Editing a nanobody against ribosome-binding factor A

The nanobody in this run covered a patch of bacterial ribosome-binding factor A where a helix rich in acidic residues lies beside the strands of a beta sheet. Gains and losses in binding were judged by computation, as were all the structures, and nothing was measured.

The target sequence: MEYKRADRVADVLQRTIAELLYRRVRDPRLTKITITGVKLSDDLRYAKVFYCMTGTVEERDQAAAALDKATPFIRREVGQRVHMKYLPTLTFLYDESFDYGEKIERLLHELRHDE

The starting nanobody: QVQLQESGGGLVQAGGSLRLSCAASGNTSGIRVMGWYRQAPGKERELVASISELGRTNYADSVKGRFTISRDNAKNTVYLQMNSLKPEDTAVYYCAASNSYYSGSAVRLPDFWNYWGQGTQVTVSS

Modelled complex:
Amino acid sequence: MEYKRADRVADVLQRTIAELLYRRVRDPRLTKITITGVKLSDDLRYAKVFYCMTGTVEERDQAAAALDKATPFIRREVGQRVHMKYLPTLTFLYDESFDYGEKIERLLHELRHDE
Amino acid sequence: QVQLQESGGGLVQAGGSLRLSCAASGNTSGIRVMGWYRQAPGKERELVASISELGRTNYADSVKGRFTISRDNAKNTVYLQMNSLKPEDTAVYYCAASNSYYSGSAVRLPDFWNYWGQGTQVTVSS
């Protein structure tokens, strides 16, 4: 398998951010979030962090607002854990490719199947 | 799909006011965020203001206190009230709309926005 440097760093960021959300963030609006991917710019300065969650439109709206507020904390914690020349700006984006949980179901299946 | 139609642009003296409107039509039920971008000659397009369907707003620092974004959900229309206009506000103003959930950082990314209007010229004379 052939990786670009940005893709390797994105994989590390995805795992690091997912762990931070699980272990360090206590906001109840964020407890159902699953990180589905990270897309890092080629210059490594900008990271799009894709996520999904089940819930109502209102719950998803509240989660997006809470993520926005938590972004500075998450970014600082990433900087303490991942050695990078530049700490990327993090922007959380709802994963629009999720269709009523199809991506979530596939992701969960892949994780369990690979165990 | 969704079509966005801007109106209200024009020529105004420095210190004056304009109100931009943008009406969305078509399949509008999934629009969660609307906003305004602007692009001055020779410059990159920048976010001016955004508003979610629940009323959460974001403003560029250069327009805070002078511009107000508002939204009429029943009409699928977003407004930009521009007060105390400066020559630096001269630009083409673009309406934009998104199906994604509001985030103050995400709205600064152009690919957050699914739909764009044609733009309306605002010219502020000194």

Residues are numbered sequentially along each chain, not by an antibody scheme. At the start, the binder's CDR2 loop met the target's Asp61 through Leu54 and Arg56. In CDR3, Tyr101 lay against the target's Val57, Arg60 and Tyr94, Ser105 hydrogen-bonded to Asp68, Leu109 rested on the sheet, and Asp111 paired with Lys48. Each round edited the template, meaning the best design so far.

Round one combined S29Y, L54Y and S100N, and the result was predicted to bind better. In CDR1, Ser29 had made no lasting contact, whereas Tyr29 hydrogen-bonded to the target's Glu102 and lay along Glu105, Arg106 and His109. Tyr54 extended the leucine's contact with Asp61 to Glu58, while Asn100 only grazed Glu96. The binder's Arg32 also gained a salt bridge to Glu102. The larger rings plausibly covered more surface, though no edit could be credited alone. All three entered the template.

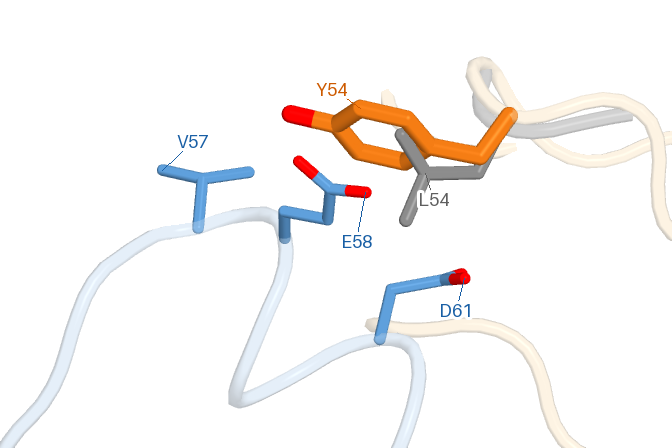
L54Y beside the target's Val57, Glu58 and Asp61, with the old side chain in gray, the new one in orange and target residues in blue. These views use one predicted model apiece and draw its polar contacts as dashes; the discussion ignores those that don't recur across predictions.

Round two tried S105W, which was predicted to bind far worse. The serine's backbone had hydrogen-bonded to the target's Asp68, but with tryptophan the binder could not be placed reliably. The bulky ring probably lacked room between helix and sheet.

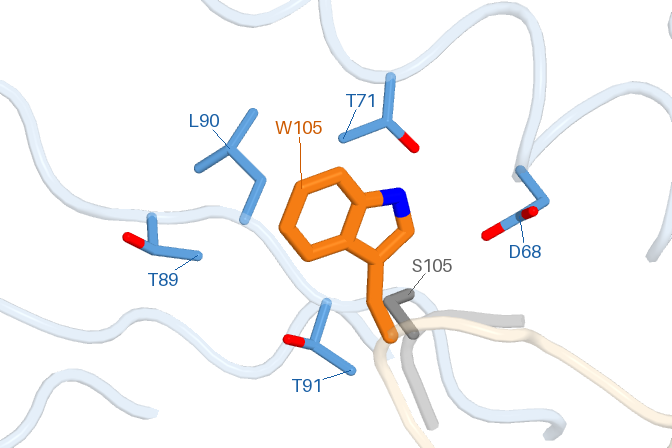
S105W with the target's Asp68, Thr71 and Thr91.

With R56N, Y101H and Y102K in round three, predicted binding fell sharply. The binder lost the arginine that paired with the target's Asp61 and the tyrosine that covered Val57, Arg60 and Tyr94, while Tyr102 had only skimmed the helix. No dependable pose emerged, and the causes could not be separated.

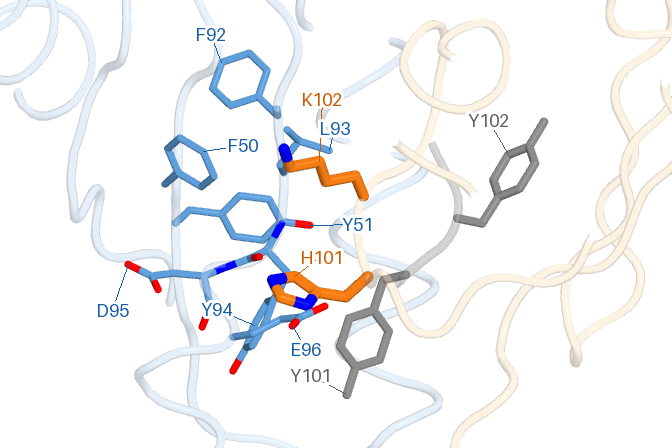
Y101H and Y102K on the template's pose, near the target's Phe92, Leu93 and Tyr94.

Round four made the CDR3 edit N114H, and the design was predicted to bind better. Asn114 had held no stable contact, but histidine hydrogen-bonded to the target's Glu96. The binder's Asn100 now bonded to Glu96 too, and to the backbone of Tyr94. These gains apparently outweighed the loss of Tyr29's contacts with Glu102 and Glu105 and of Arg32's salt bridge. His114 was carried forward.

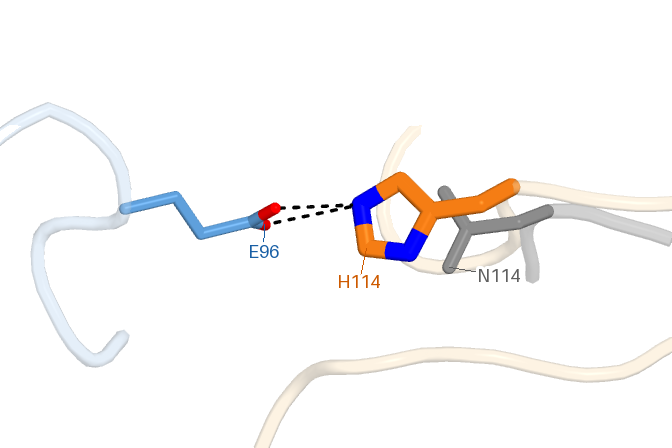
N114H beside the target's Glu96.

Y101W, in round five, was predicted to bind much worse. Tyrosine had nestled among the target's Val57, Arg60, Asp61 and Tyr94, and tryptophan left the binder's position uncertain. Being aromatic was evidently not enough, perhaps because the site suited tyrosine's particular shape.

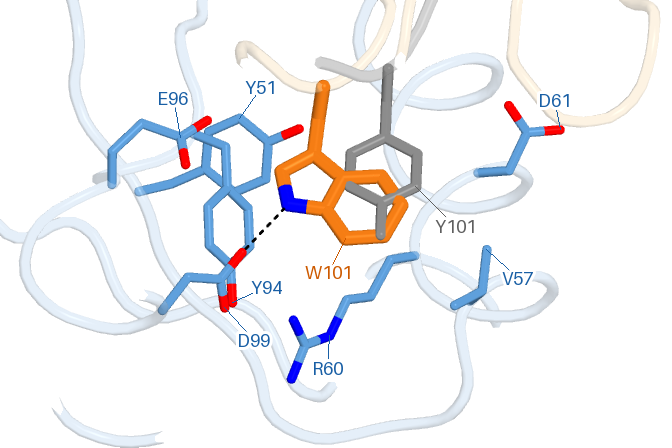
Y101W among the target's Val57, Arg60, Asp61 and Tyr94.

Round six brought Y54F, N100S and H114N, with a large drop in predicted binding. Phe54 kept the tyrosine's contacts and added the target's Val57. Ser100, however, merely brushed Tyr94 and Glu96, and Asn114 made no lasting contact. The vanished hydrogen bonds were the likeliest explanation, although the missing hydroxyl at position 54 could have contributed.

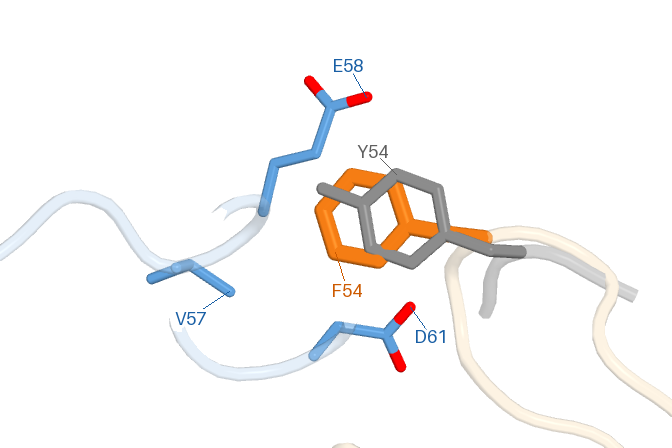
Y54F with the target's Val57, Glu58 and Asp61.

Round seven paired N100S with S105A and was predicted to bind far worse, with no trustworthy placement. Serine at 100 was probably too short to replace asparagine's bonds to the target's Tyr94 and Glu96, and alanine lacked the hydroxyl Ser105 had offered to Asp68.

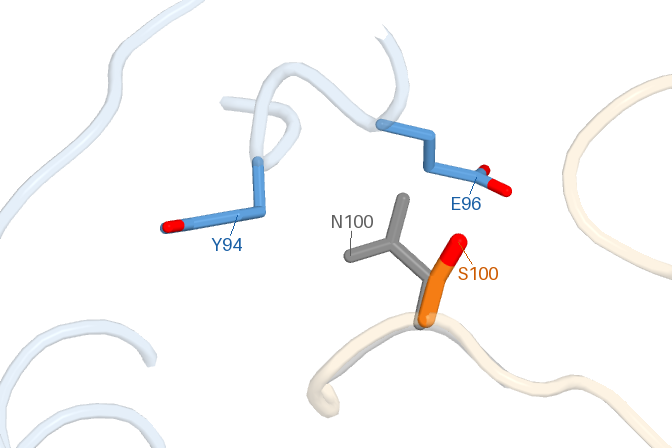
N100S on the template's pose, by the target's Tyr94 and Glu96.

For Y54G, L109D and H114N in round eight, the prediction was much weaker binding. The edits stripped the ring from the target's Glu58 and Asp61, put a charge where leucine had rested on Thr91, and removed histidine's bond to Glu96. Any of these could have explained why no clear pose was found.

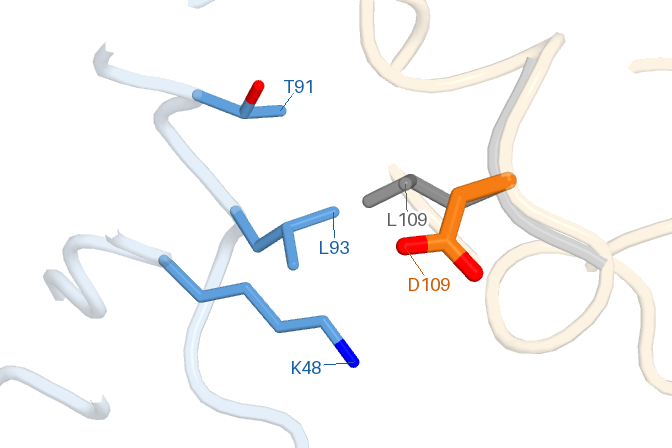
L109D on the template's pose, by the target's Lys48, Thr91 and Leu93.

Round nine changed R32F, N100S and Y101F together, and predicted binding dropped steeply. The binder's Arg32 had touched the target's Val57, and phenylalanine removed its positive charge beside an acidic surface. Asn100's amide and Tyr101's hydroxyl went as well, leaving a less polar binder that could not be positioned with confidence.

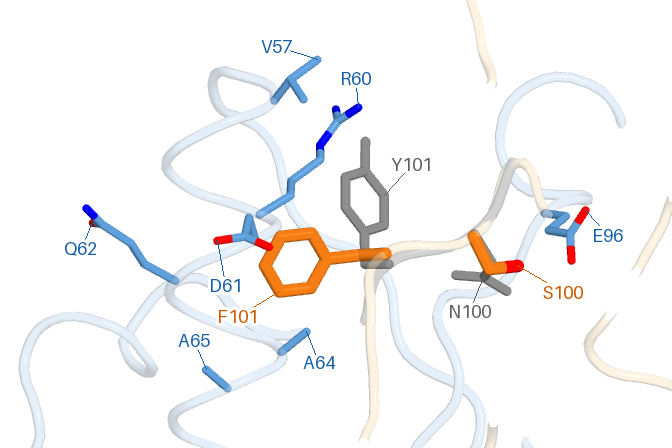
Y101F and N100S on the template's pose, with the target's Val57, Arg60, Asp61 and Glu96.

In round ten, N100A, Y101W and L109A gave a design predicted to bind far worse. Alanine side chains could neither hydrogen-bond to the target's Glu96 nor cover Thr91 as leucine had. The pose was unresolved, as it had been with Y101W alone, so little could be learned about the alanines.

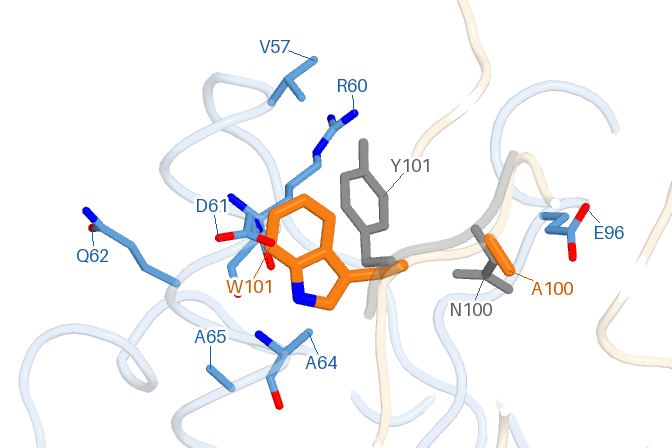
Y101W and N100A on the template's pose, with the target's Val57, Arg60, Asp61 and Glu96.

S103N and D111L followed in round eleven and were predicted to weaken binding greatly. The binder's Ser103 had hydrogen-bonded to the target's Asp68, and Asp111 had formed a salt bridge with Lys48. Leucine could not pair with lysine, and asparagine may have been too long for the serine's place. No reliable complex formed.

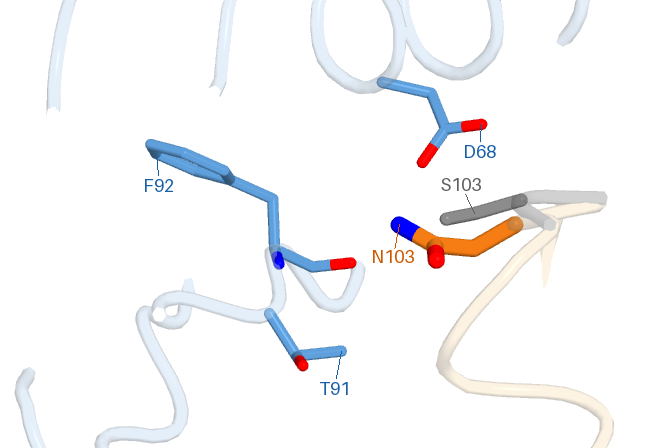
S103N on the template's pose, near the target's Asp68, Thr91 and Phe92.

Round twelve applied S105W to the template that now held His114, and it was again predicted to bind far worse. The serine that bonded to the target's Asp68 was gone and the placement was doubtful, so the added histidine had not made tryptophan tolerable.

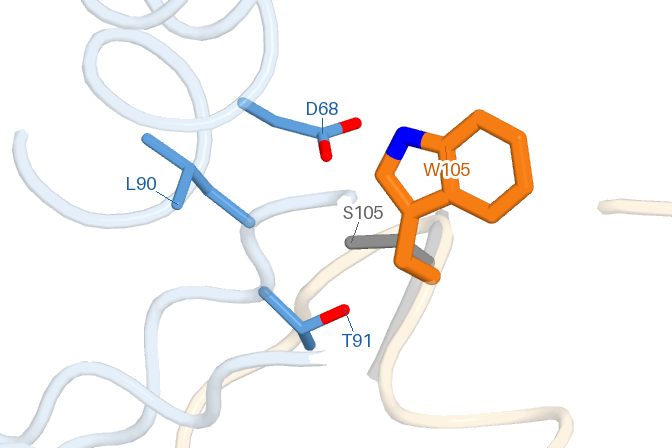
S105W on the template's pose, by the target's Asp68, Leu90 and Thr91.

Round thirteen introduced Y101K, L109S and F112I, for a much poorer predicted binder with no settled pose. Lysine replaced a flat ring with a positive charge near the target's Arg60, and serine offered Thr91 less nonpolar surface than leucine. The binder's Phe112 had only glanced off Leu93.

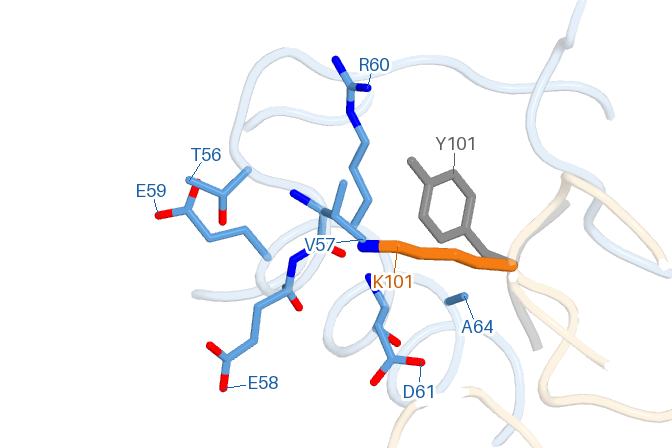
Y101K on the template's pose, with the target's Val57, Arg60 and Asp61.

The edits in round fourteen, Y102V and H114Q, were predicted to bind far worse and yielded no credible pose. Tyr102 had made only faint contact with the target's Asp61, Ala64 and Ala65. Glutamine may have failed to reproduce histidine's bond to Glu96, or the branched valine may have disturbed the loop.

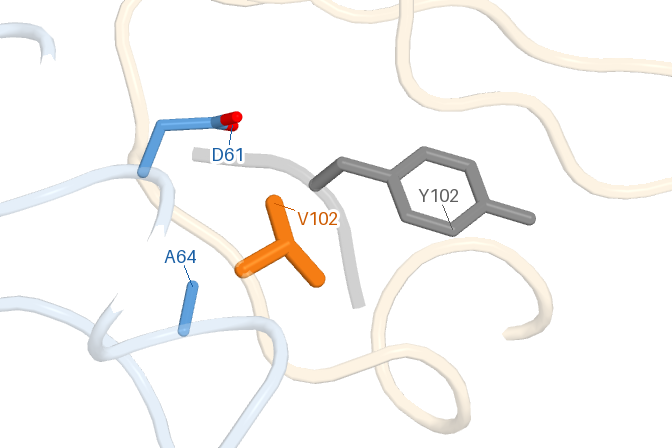
Y102V near the target's Asp61 and Ala64.

Round fifteen tested R56P with N100T, and predicted binding was far weaker. Proline removed the salt bridge to the target's Asp61 and the contact with Ala65, and could have strained CDR2. Threonine lacked the amide that had reached Tyr94 and Glu96. The binder's location was left in doubt.

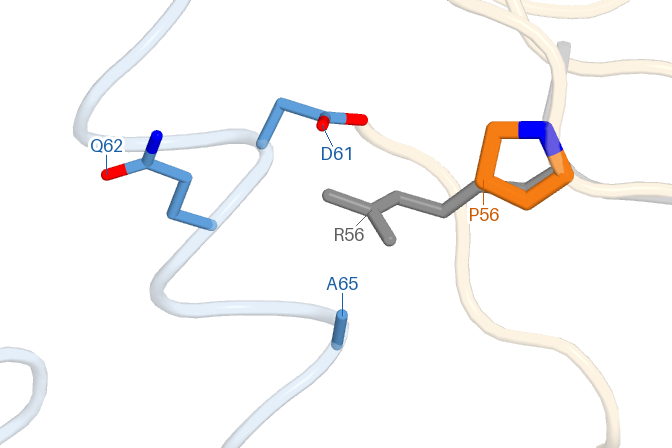
R56P on the template's pose, by the target's Asp61, Gln62 and Ala65.

S105Y, in round sixteen, was predicted to bind much worse, without a convincing placement. Tyrosine kept a hydroxyl but held it far beyond where serine had met the target's Asp68. Like tryptophan, it was probably too large.

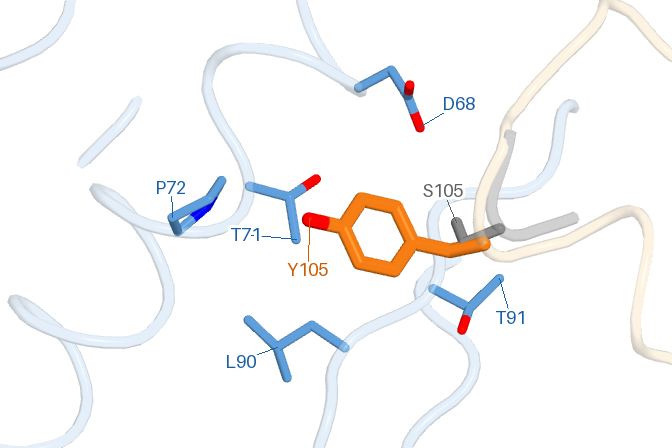
S105Y with the target's Asp68, Thr71 and Thr91.

Round seventeen made Y101F alone, and the design was predicted to bind far worse. Removing just the hydroxyl from the ring beside the target's Val57, Arg60, Asp61 and Tyr94 left no secure pose. Tyr101 had shown no hydrogen bond to the target, so the contacts did not explain this loss.

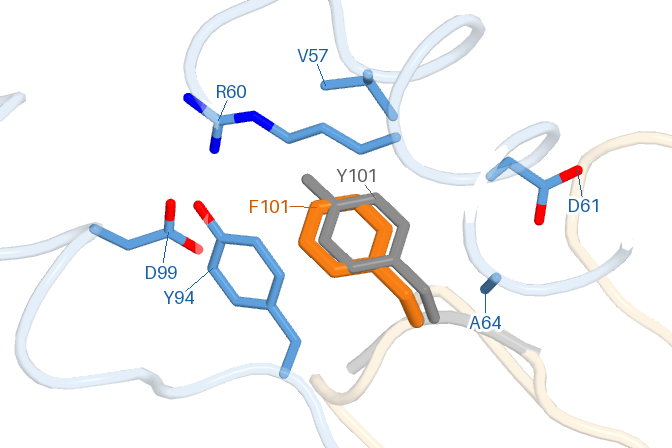
Y101F among the target's Val57, Arg60, Asp61 and Tyr94.

Round eighteen combined N58K and Y102L, which were predicted to bind better. In CDR2, Asn58 had made no lasting contact, whereas Lys58 formed a salt bridge with the target's Asp68. Leu102, like the tyrosine, only skimmed Ala64 and Ala65. The binder's Ser52 and Arg56 gained hydrogen bonds to Asp61, and Tyr54 picked up Val57 as Tyr101 lost it. The new charge pair was a plausible cause, though it was never tested alone. Both edits were kept.

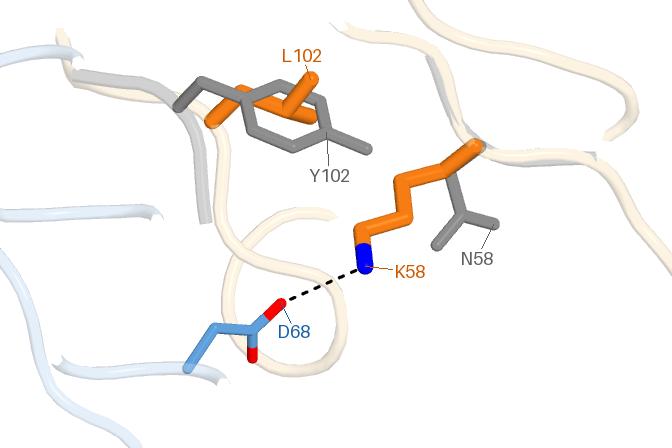
Y102L and N58K, with the target's Asp68.

That design was the best overall, carrying S29Y, L54Y, N58K, S100N, Y102L and N114H. It was predicted to bind far better than the start, with moderate confidence in the modelled interface.

The final nanobody: QVQLQESGGGLVQAGGSLRLSCAASGNTYGIRVMGWYRQAPGKERELVASISEYGRTKYADSVKGRFTISRDNAKNTVYLQMNSLKPEDTAVYYCAASNNYLSGSAVRLPDFWHYWGQGTQVTVSS

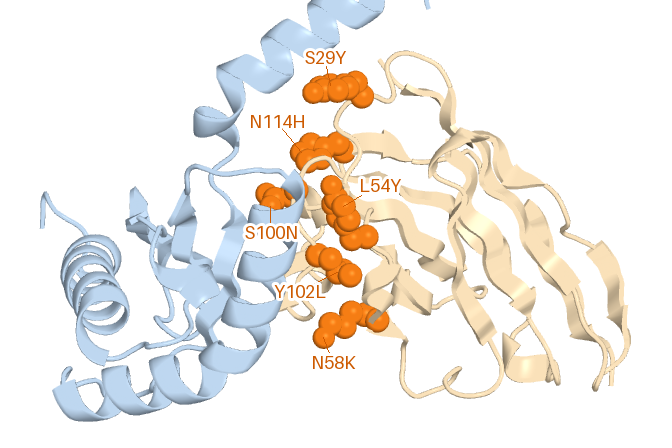
The final complex, with the target in pale blue, the binder in pale orange and the changed side chains as orange spheres.

For this target, the predictions favored meeting acidic residues with positive charges and hydrogen-bond donors. The binder's Arg56 and Ser52 served Asp61, Lys58 and Ser103 served Asp68, Asn100 and His114 served Glu96, and Arg32 finished paired with Glu102. The target's Lys48 took the opposite charge from Asp111. Around those polar contacts, the favored binder laid Tyr29 against Glu105, Tyr54 along the acidic helix and Leu109 on the sheet, although these positions were changed only in combination.

The clearest preferences were for tyrosine at binder position 101, against Arg60 and Tyr94, and serine at 105, which ended up beside Thr91. The predictions argued against even close aromatic substitutes at 101, bulky rings at 105, and combinations that gave up the bonds to Glu96 or the established salt bridges.